Interviewer: What chemical problem does this site on bacterial tRNA(adenine(34)) deaminase pose?

Designer: A nanobody must cover hydrophobic and aromatic side chains on the target's helices while accommodating the charges and exposed backbone around them. The structures and changes in binding discussed here all come from computation, not measurement.

Interviewer: The target sequence is: MQAERFMRRAVELARGNIGQGGRPFGAVLVRDGQVLAEAANGIHLDHDPSAHAEMLAIRRASAVLGTPRLDGCTIYASGHPCPMCLAAMYISGVGEAWYAYSNEDGAPYGLSTTAVYERLMAGPASPGSGLRQLRPEGEDGLYREWAQRCG

The starting nanobody is: QVQLVESGGGLVQAGGSLRLSCAASGFTGRPIAMGWYRQAPGKEREFVAAIIILISSAYYADSVKGRFTISRDNAKNTVYLQMNSLKPEDTAVYYCAVDTIDRDNPYNGERYWGQGTQVTVSS

Predicted starting complex, target first:
Amino acid sequence: MQAERFMRRAVELARGNIGQGGRPFGAVLVRDGQVLAEAANGIHLDHDPSAHAEMLAIRRASAVLGTPRLDGCTIYASGHPCPMCLAAMYISGVGEAWYAYSNEDGAPYGLSTTAVYERLMAGPASPGSGLRQLRPEGEDGLYREWAQRCG
Amino acid sequence: QVQLVESGGGLVQAGGSLRLSCAASGFTGRPIAMGWYRQAPGKEREFVAAIIILISSAYYADSVKGRFTISRDNAKNTVYLQMNSLKPEDTAVYYCAVDTIDRDNPYNGERYWGQGTQVTVSS
């Protein structure tokens, strides 16, 4: 199966990343049967906390296509996407996603993001989230300015 | 037009089971999550369970973990909530919800609610 071949490749990328000192996550992004991008978790390389395999694959595929839109693309992720990566898939328009290892598989090893998903689904942000609004004095027209310049 | 049709509510004794279903139709946007919320008298509506459609992953409130199971029929846009080991504190109106985003602008989105179905658990 072509899909199984793409997923096997994502797992190979994850396994290879272990030998390079990285976390065991890989991703392959495909459109119309063609691989547009491959990536492994790169947090350890540049200390970029957002350098998840899926995020890197999305960035690379967008660059290859010359657009932030990934409609018609499929992601094969070796592990269950975290909430950040899932949001990026929705924002970019990725149409289909698969994962090999579940959050349950990863939980004994500290690799599960189940708790983050559940917190996001439970309702409004807690007061302890640290997210608060601070509007600078006199600031009220930024989005109006954007709309006028783009219209 | 968007329609969410809930069924399966009713009266049940503590320890019993109910299965809720919600058939959803009429969306113009891309559905991204389907789930269940509940509201007891005098309380705020609270999250119960949801499925993230793109990855088919289910998530639960702590109060229902191990007792409730959410599932989805992709072909029919139908979500189910199997409620086992019911307790009197599960008594509430249960609402189906569907979250969508615009296909052309993912920053625009809408949450649709069903009319609710009453679940009453007697001691």

With each chain numbered sequentially, how do they meet?

Designer: The binder's CDR2 lies against target L86, Y90, Y117 and M121. CDR1 also meets Y90, while CDR3 reaches Y90, I91 and R69.

Interviewer: The first trial combines the binder mutations I52G and L54R in CDR2. What happens?

Designer: Predicted binding is greatly reduced. I52 and L54 both rest on target L86 and Y90, and the variant has no reliable pose. Removing one hydrophobic side chain and charging another probably undermines that patch, though their effects cannot be separated.

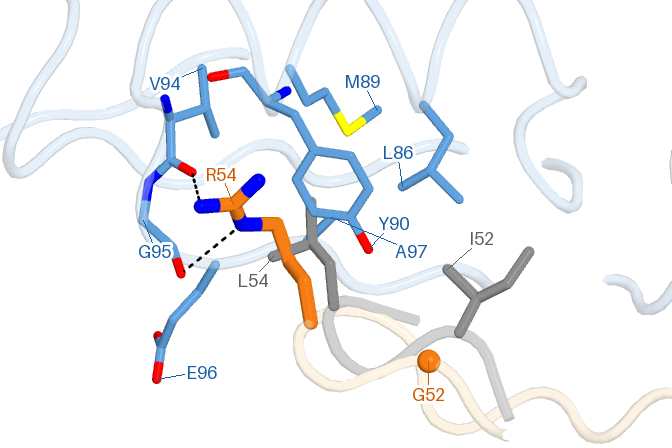
I52G and L54R near target L86, M89 and Y90, with old side chains gray, new ones orange and target residues blue. Here and below, any dashes link polar atoms that lie close in one sampled model; some don't hold up in repeat predictions, and the text doesn't count them.

Interviewer: What about I55L, also in CDR2?

Designer: It ranks higher and becomes the current lead. Both side chains touch target P81 and L86, and binder L54 loses a backbone hydrogen bond to target Y90, so the contacts don't explain the gain. Leucine's shape may simply fit better.

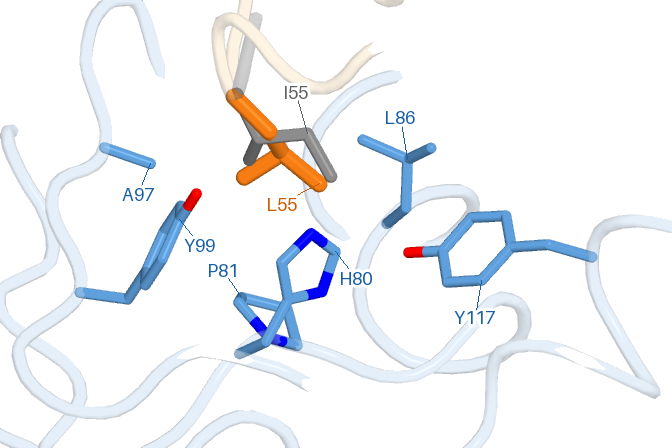
I55L beside target P81 and L86.

Interviewer: And I101Y in CDR3?

Designer: That is a poorer predicted binder. The ring keeps isoleucine's contact with target Y90 and adds I91. Binder R103 gains a salt bridge to target D71 but approaches the positive R69, which may offset the additions.

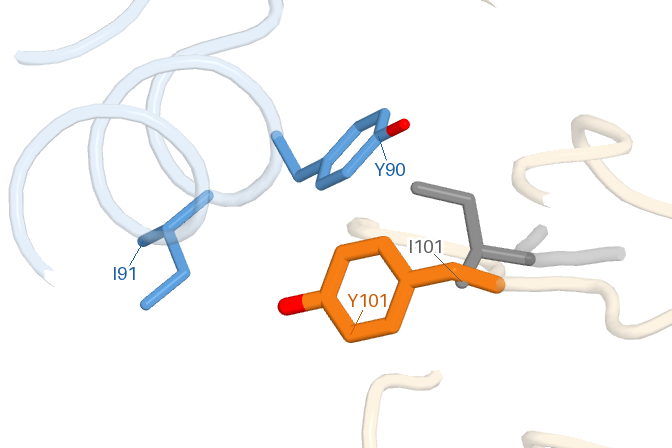
I101Y beside target Y90 and I91.

Interviewer: How does L55G fare?

Designer: It ranks far lower, with no dependable pose. Glycine removes the side chain covering target P81 and L86 and loosens the backbone, and either effect could matter.

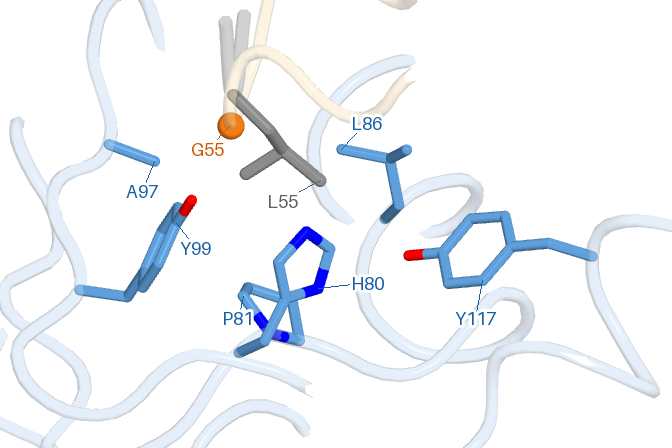
L55G near target P81 and L86.

Interviewer: What does S57D do in CDR2?

Designer: Predicted binding is sharply reduced. Serine sits against target H80 and hydrogen-bonds to it, whereas the aspartate variant cannot be placed with confidence. A larger, charged group may be costly to strip of water here.

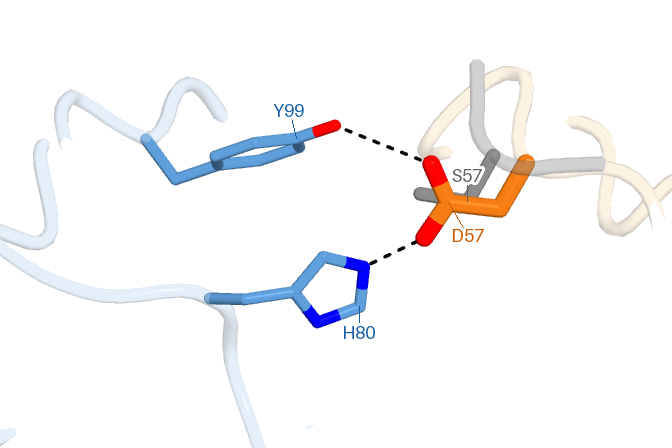
S57D near target H80 and Y99.

Interviewer: And L54K?

Designer: It is a much poorer predicted binder. Lysine keeps most of leucine's contacts, including target L86, M89 and Y90, and hydrogen-bonds to the backbone of V94 and G95. Binder R30, however, loses its own bond to V94. As with arginine earlier, a charge seems ill-suited to this largely hydrophobic spot.

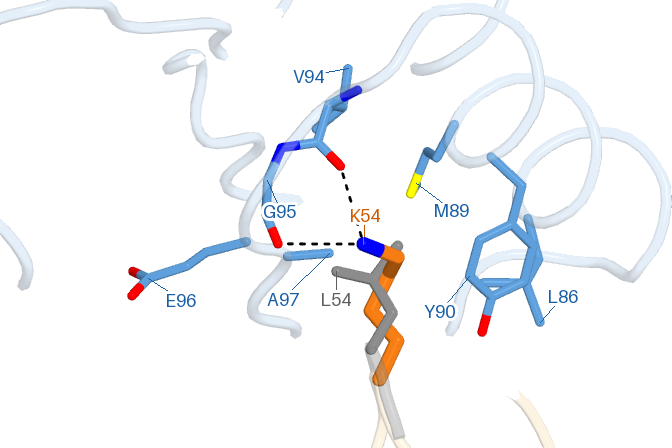
L54K among target L86, M89, Y90, V94 and G95.

Interviewer: What comes of pairing R30K in CDR1 with L55M?

Designer: The pair ranks far lower. R30 lies on target Y90 and bonds to the V94 backbone, while lysine only grazes V94. Methionine keeps target P81 and L86 and adds H80 and Y99. Losing arginine's anchorage is a plausible cause, but methionine may contribute.

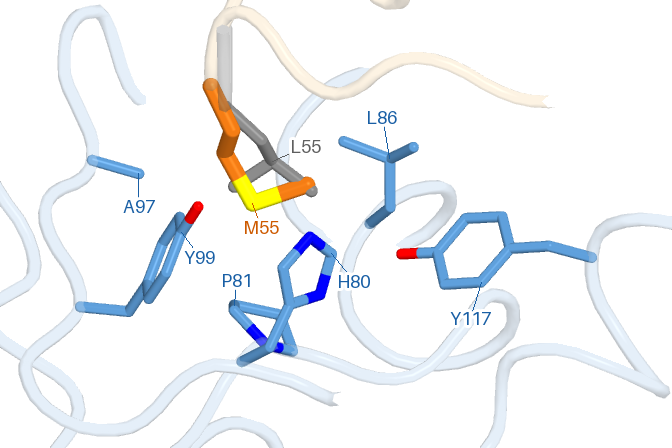
L55M near target H80, P81, L86 and Y99.

Interviewer: How about Y59I in CDR2?

Designer: Predicted binding is improved, making this the current lead. In the previous lead, tyrosine touches only target Y117. Isoleucine meets Y117, E118 and M121, although binder I52 lets go of M121. A compact, branched side chain appears to suit this helix face.

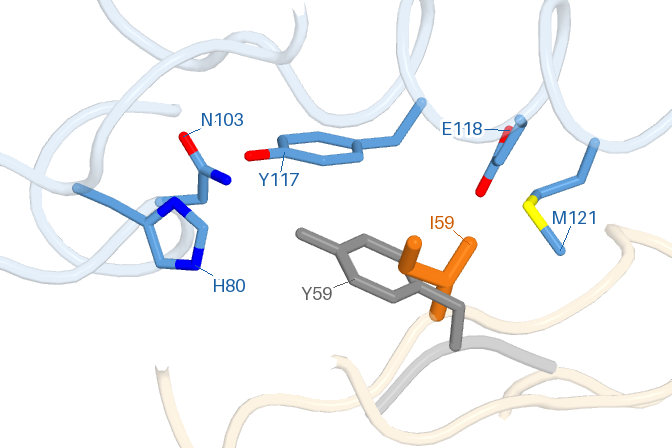
Y59I beside target Y117, E118 and M121.

Interviewer: What about L55I with Y107L in CDR3?

Designer: That combination ranks lower. Isoleucine at 55 gives up target L86, keeps P81 and picks up H80, A97 and Y99. Leucine at 107 loses tyrosine's hold on target I91, and binder I59 slips off M121. Either mutation could be responsible.

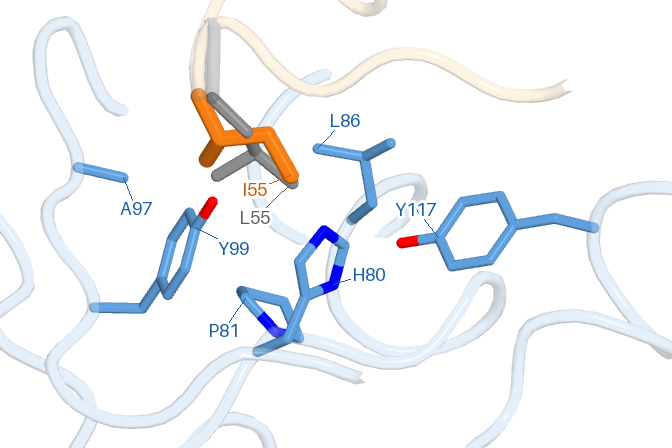
L55I near target H80, P81, L86, A97 and Y99.

Interviewer: And A33M in CDR1 with P106R in CDR3?

Designer: This is a better predicted binder and is carried forward as the current lead. Methionine reaches target M121, where alanine makes no lasting contact. Arginine retains proline's contact with target I91, adding a salt bridge to D71 and a hydrogen bond to the S92 backbone, despite the nearby positive R69. Binder D104 also gains a backbone bond to R69. Both mutations may help, but neither is isolated.

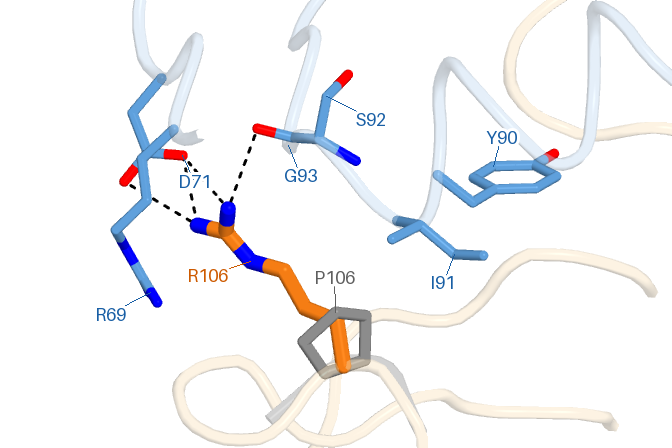
P106R near target R69, D71, I91 and S92.

Interviewer: What does L55I do alone?

Designer: Predicted binding is reduced. Isoleucine again trades target L86 for H80, A97 and Y99. The starting isoleucine touches L86 and still ranks below leucine, so that loss cannot be the whole explanation. Branching next to the backbone may fit less well here.

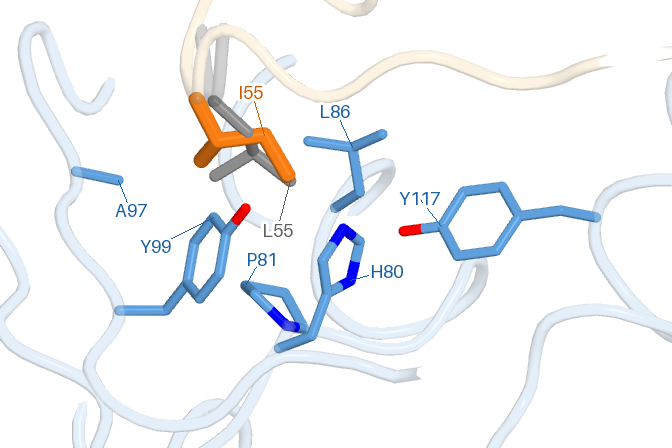
L55I with target H80, P81, L86, A97 and Y99.

Interviewer: How do I32P and M33A fare together in CDR1?

Designer: They rank much lower. Proline preserves isoleucine's packing and backbone bond with target Y90, but alanine scarcely reaches M121. Binder I59 also leaves M121, and binder R30 switches its bond from target V94 to G95. A stiffened loop, thinner cover over M121, or both could explain it.

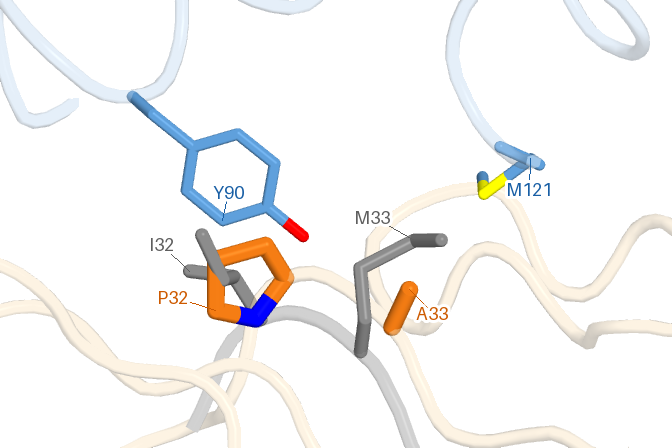
I32P and M33A near target Y90 and M121.

Interviewer: And D104N in CDR3?

Designer: Predicted binding is essentially unchanged, so the current lead stays. Both residues bond to target R69 through their backbone, which suggests the negative charge matters little.

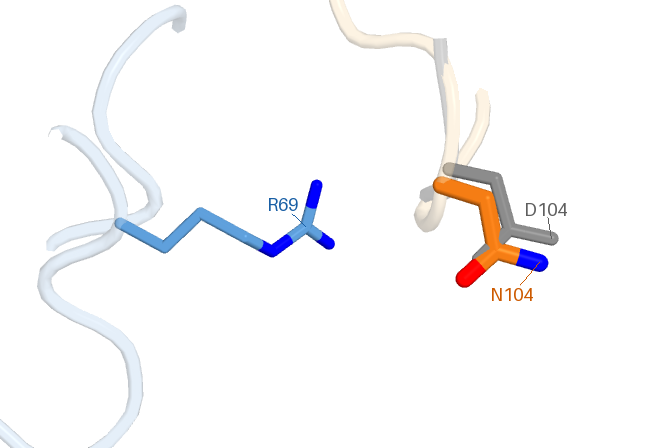
D104N beside target R69.

Interviewer: What happens with I59Y?

Designer: It ranks lower. Tyrosine hydrogen-bonds to target H80 and touches T114, Y117 and M121, but loses E118. Binder I52 replaces M33 against target M121. Isoleucine is preferred in both comparisons, so its fit seems to count for more than that hydrogen bond.

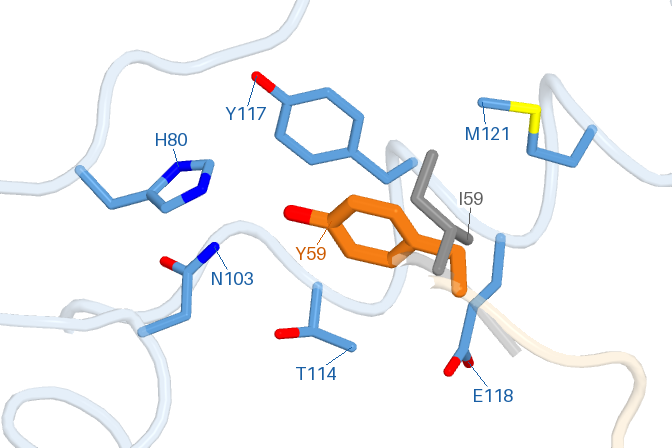
I59Y near target H80, T114, Y117, E118 and M121.

Interviewer: What about I52L with R106K?

Designer: The ranking is about level, and the current lead is kept. Leucine covers target L86 and Y117 just as isoleucine does. Lysine holds the salt bridge to target D71 and the I91 contact, but drops the hydrogen bond to S92. Preserving chemical character seems enough, unless opposing effects cancel.

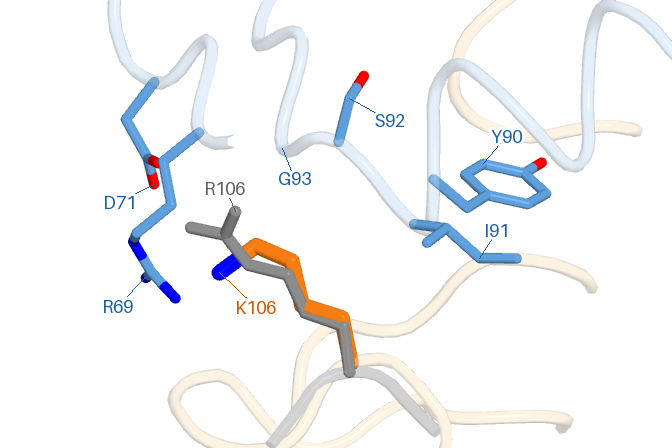
R106K near target R69, D71, I91 and S92.

Interviewer: And I32K with Y107G?

Designer: That gives a poorer predicted binder. Lysine still lies on target Y90 but lacks isoleucine's backbone bond, and glycine only brushes I91, where tyrosine rests. Binder R30 loses target V94, and binder I59 loses target E118 and M121. The disturbance is widespread and cannot be assigned to either mutation.

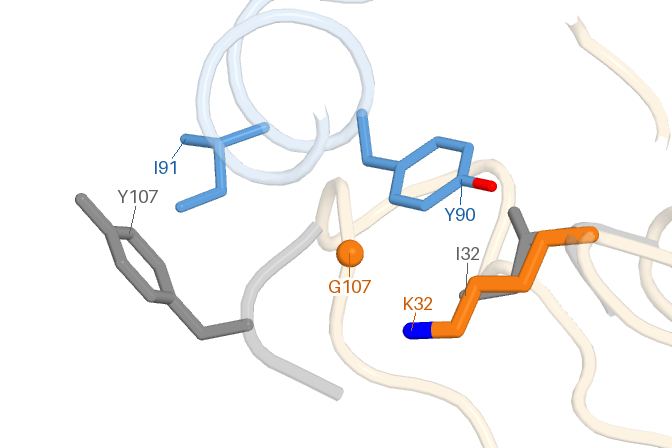
I32K and Y107G near target Y90 and I91.

Interviewer: Which design is best overall?

Designer: The one carrying A33M, I55L, Y59I and P106R. It ranks far higher than the start and has a confidently predicted interface.

Its sequence is: QVQLVESGGGLVQAGGSLRLSCAASGFTGRPIMMGWYRQAPGKEREFVAAIIILLSSAIYADSVKGRFTISRDNAKNTVYLQMNSLKPEDTAVYYCAVDTIDRDNRYNGERYWGQGTQVTVSS

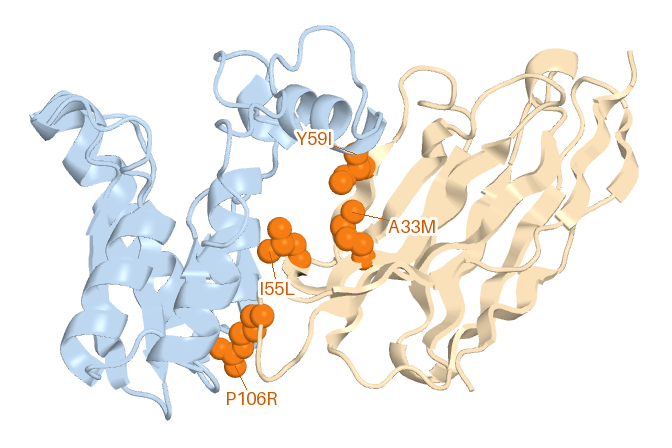
The final complex, with the target pale blue, the binder pale orange and side chains that differ from the start as orange spheres.

Interviewer: What does this target want from a binder?

Designer: The predictions favor a hydrophobic CDR2 over target P81, L86, Y90 and Y117: isoleucine or perhaps leucine at binder position 52, leucine at 54 and 55, and isoleucine at 59. Serine at 57 suits target H80, and isoleucine at 101 is preferred to tyrosine against Y90.

With less certainty, because these positions change only in pairs, they favor binder R30 and I32 against target Y90, M33 against M121, Y107 against I91, and a positive side chain at 106 facing D71.

They disfavor positive charge at binder position 54, glycine at 55 and aspartate at 57. Extra contacts alone are a poor guide, since several variants gain them and still rank lower.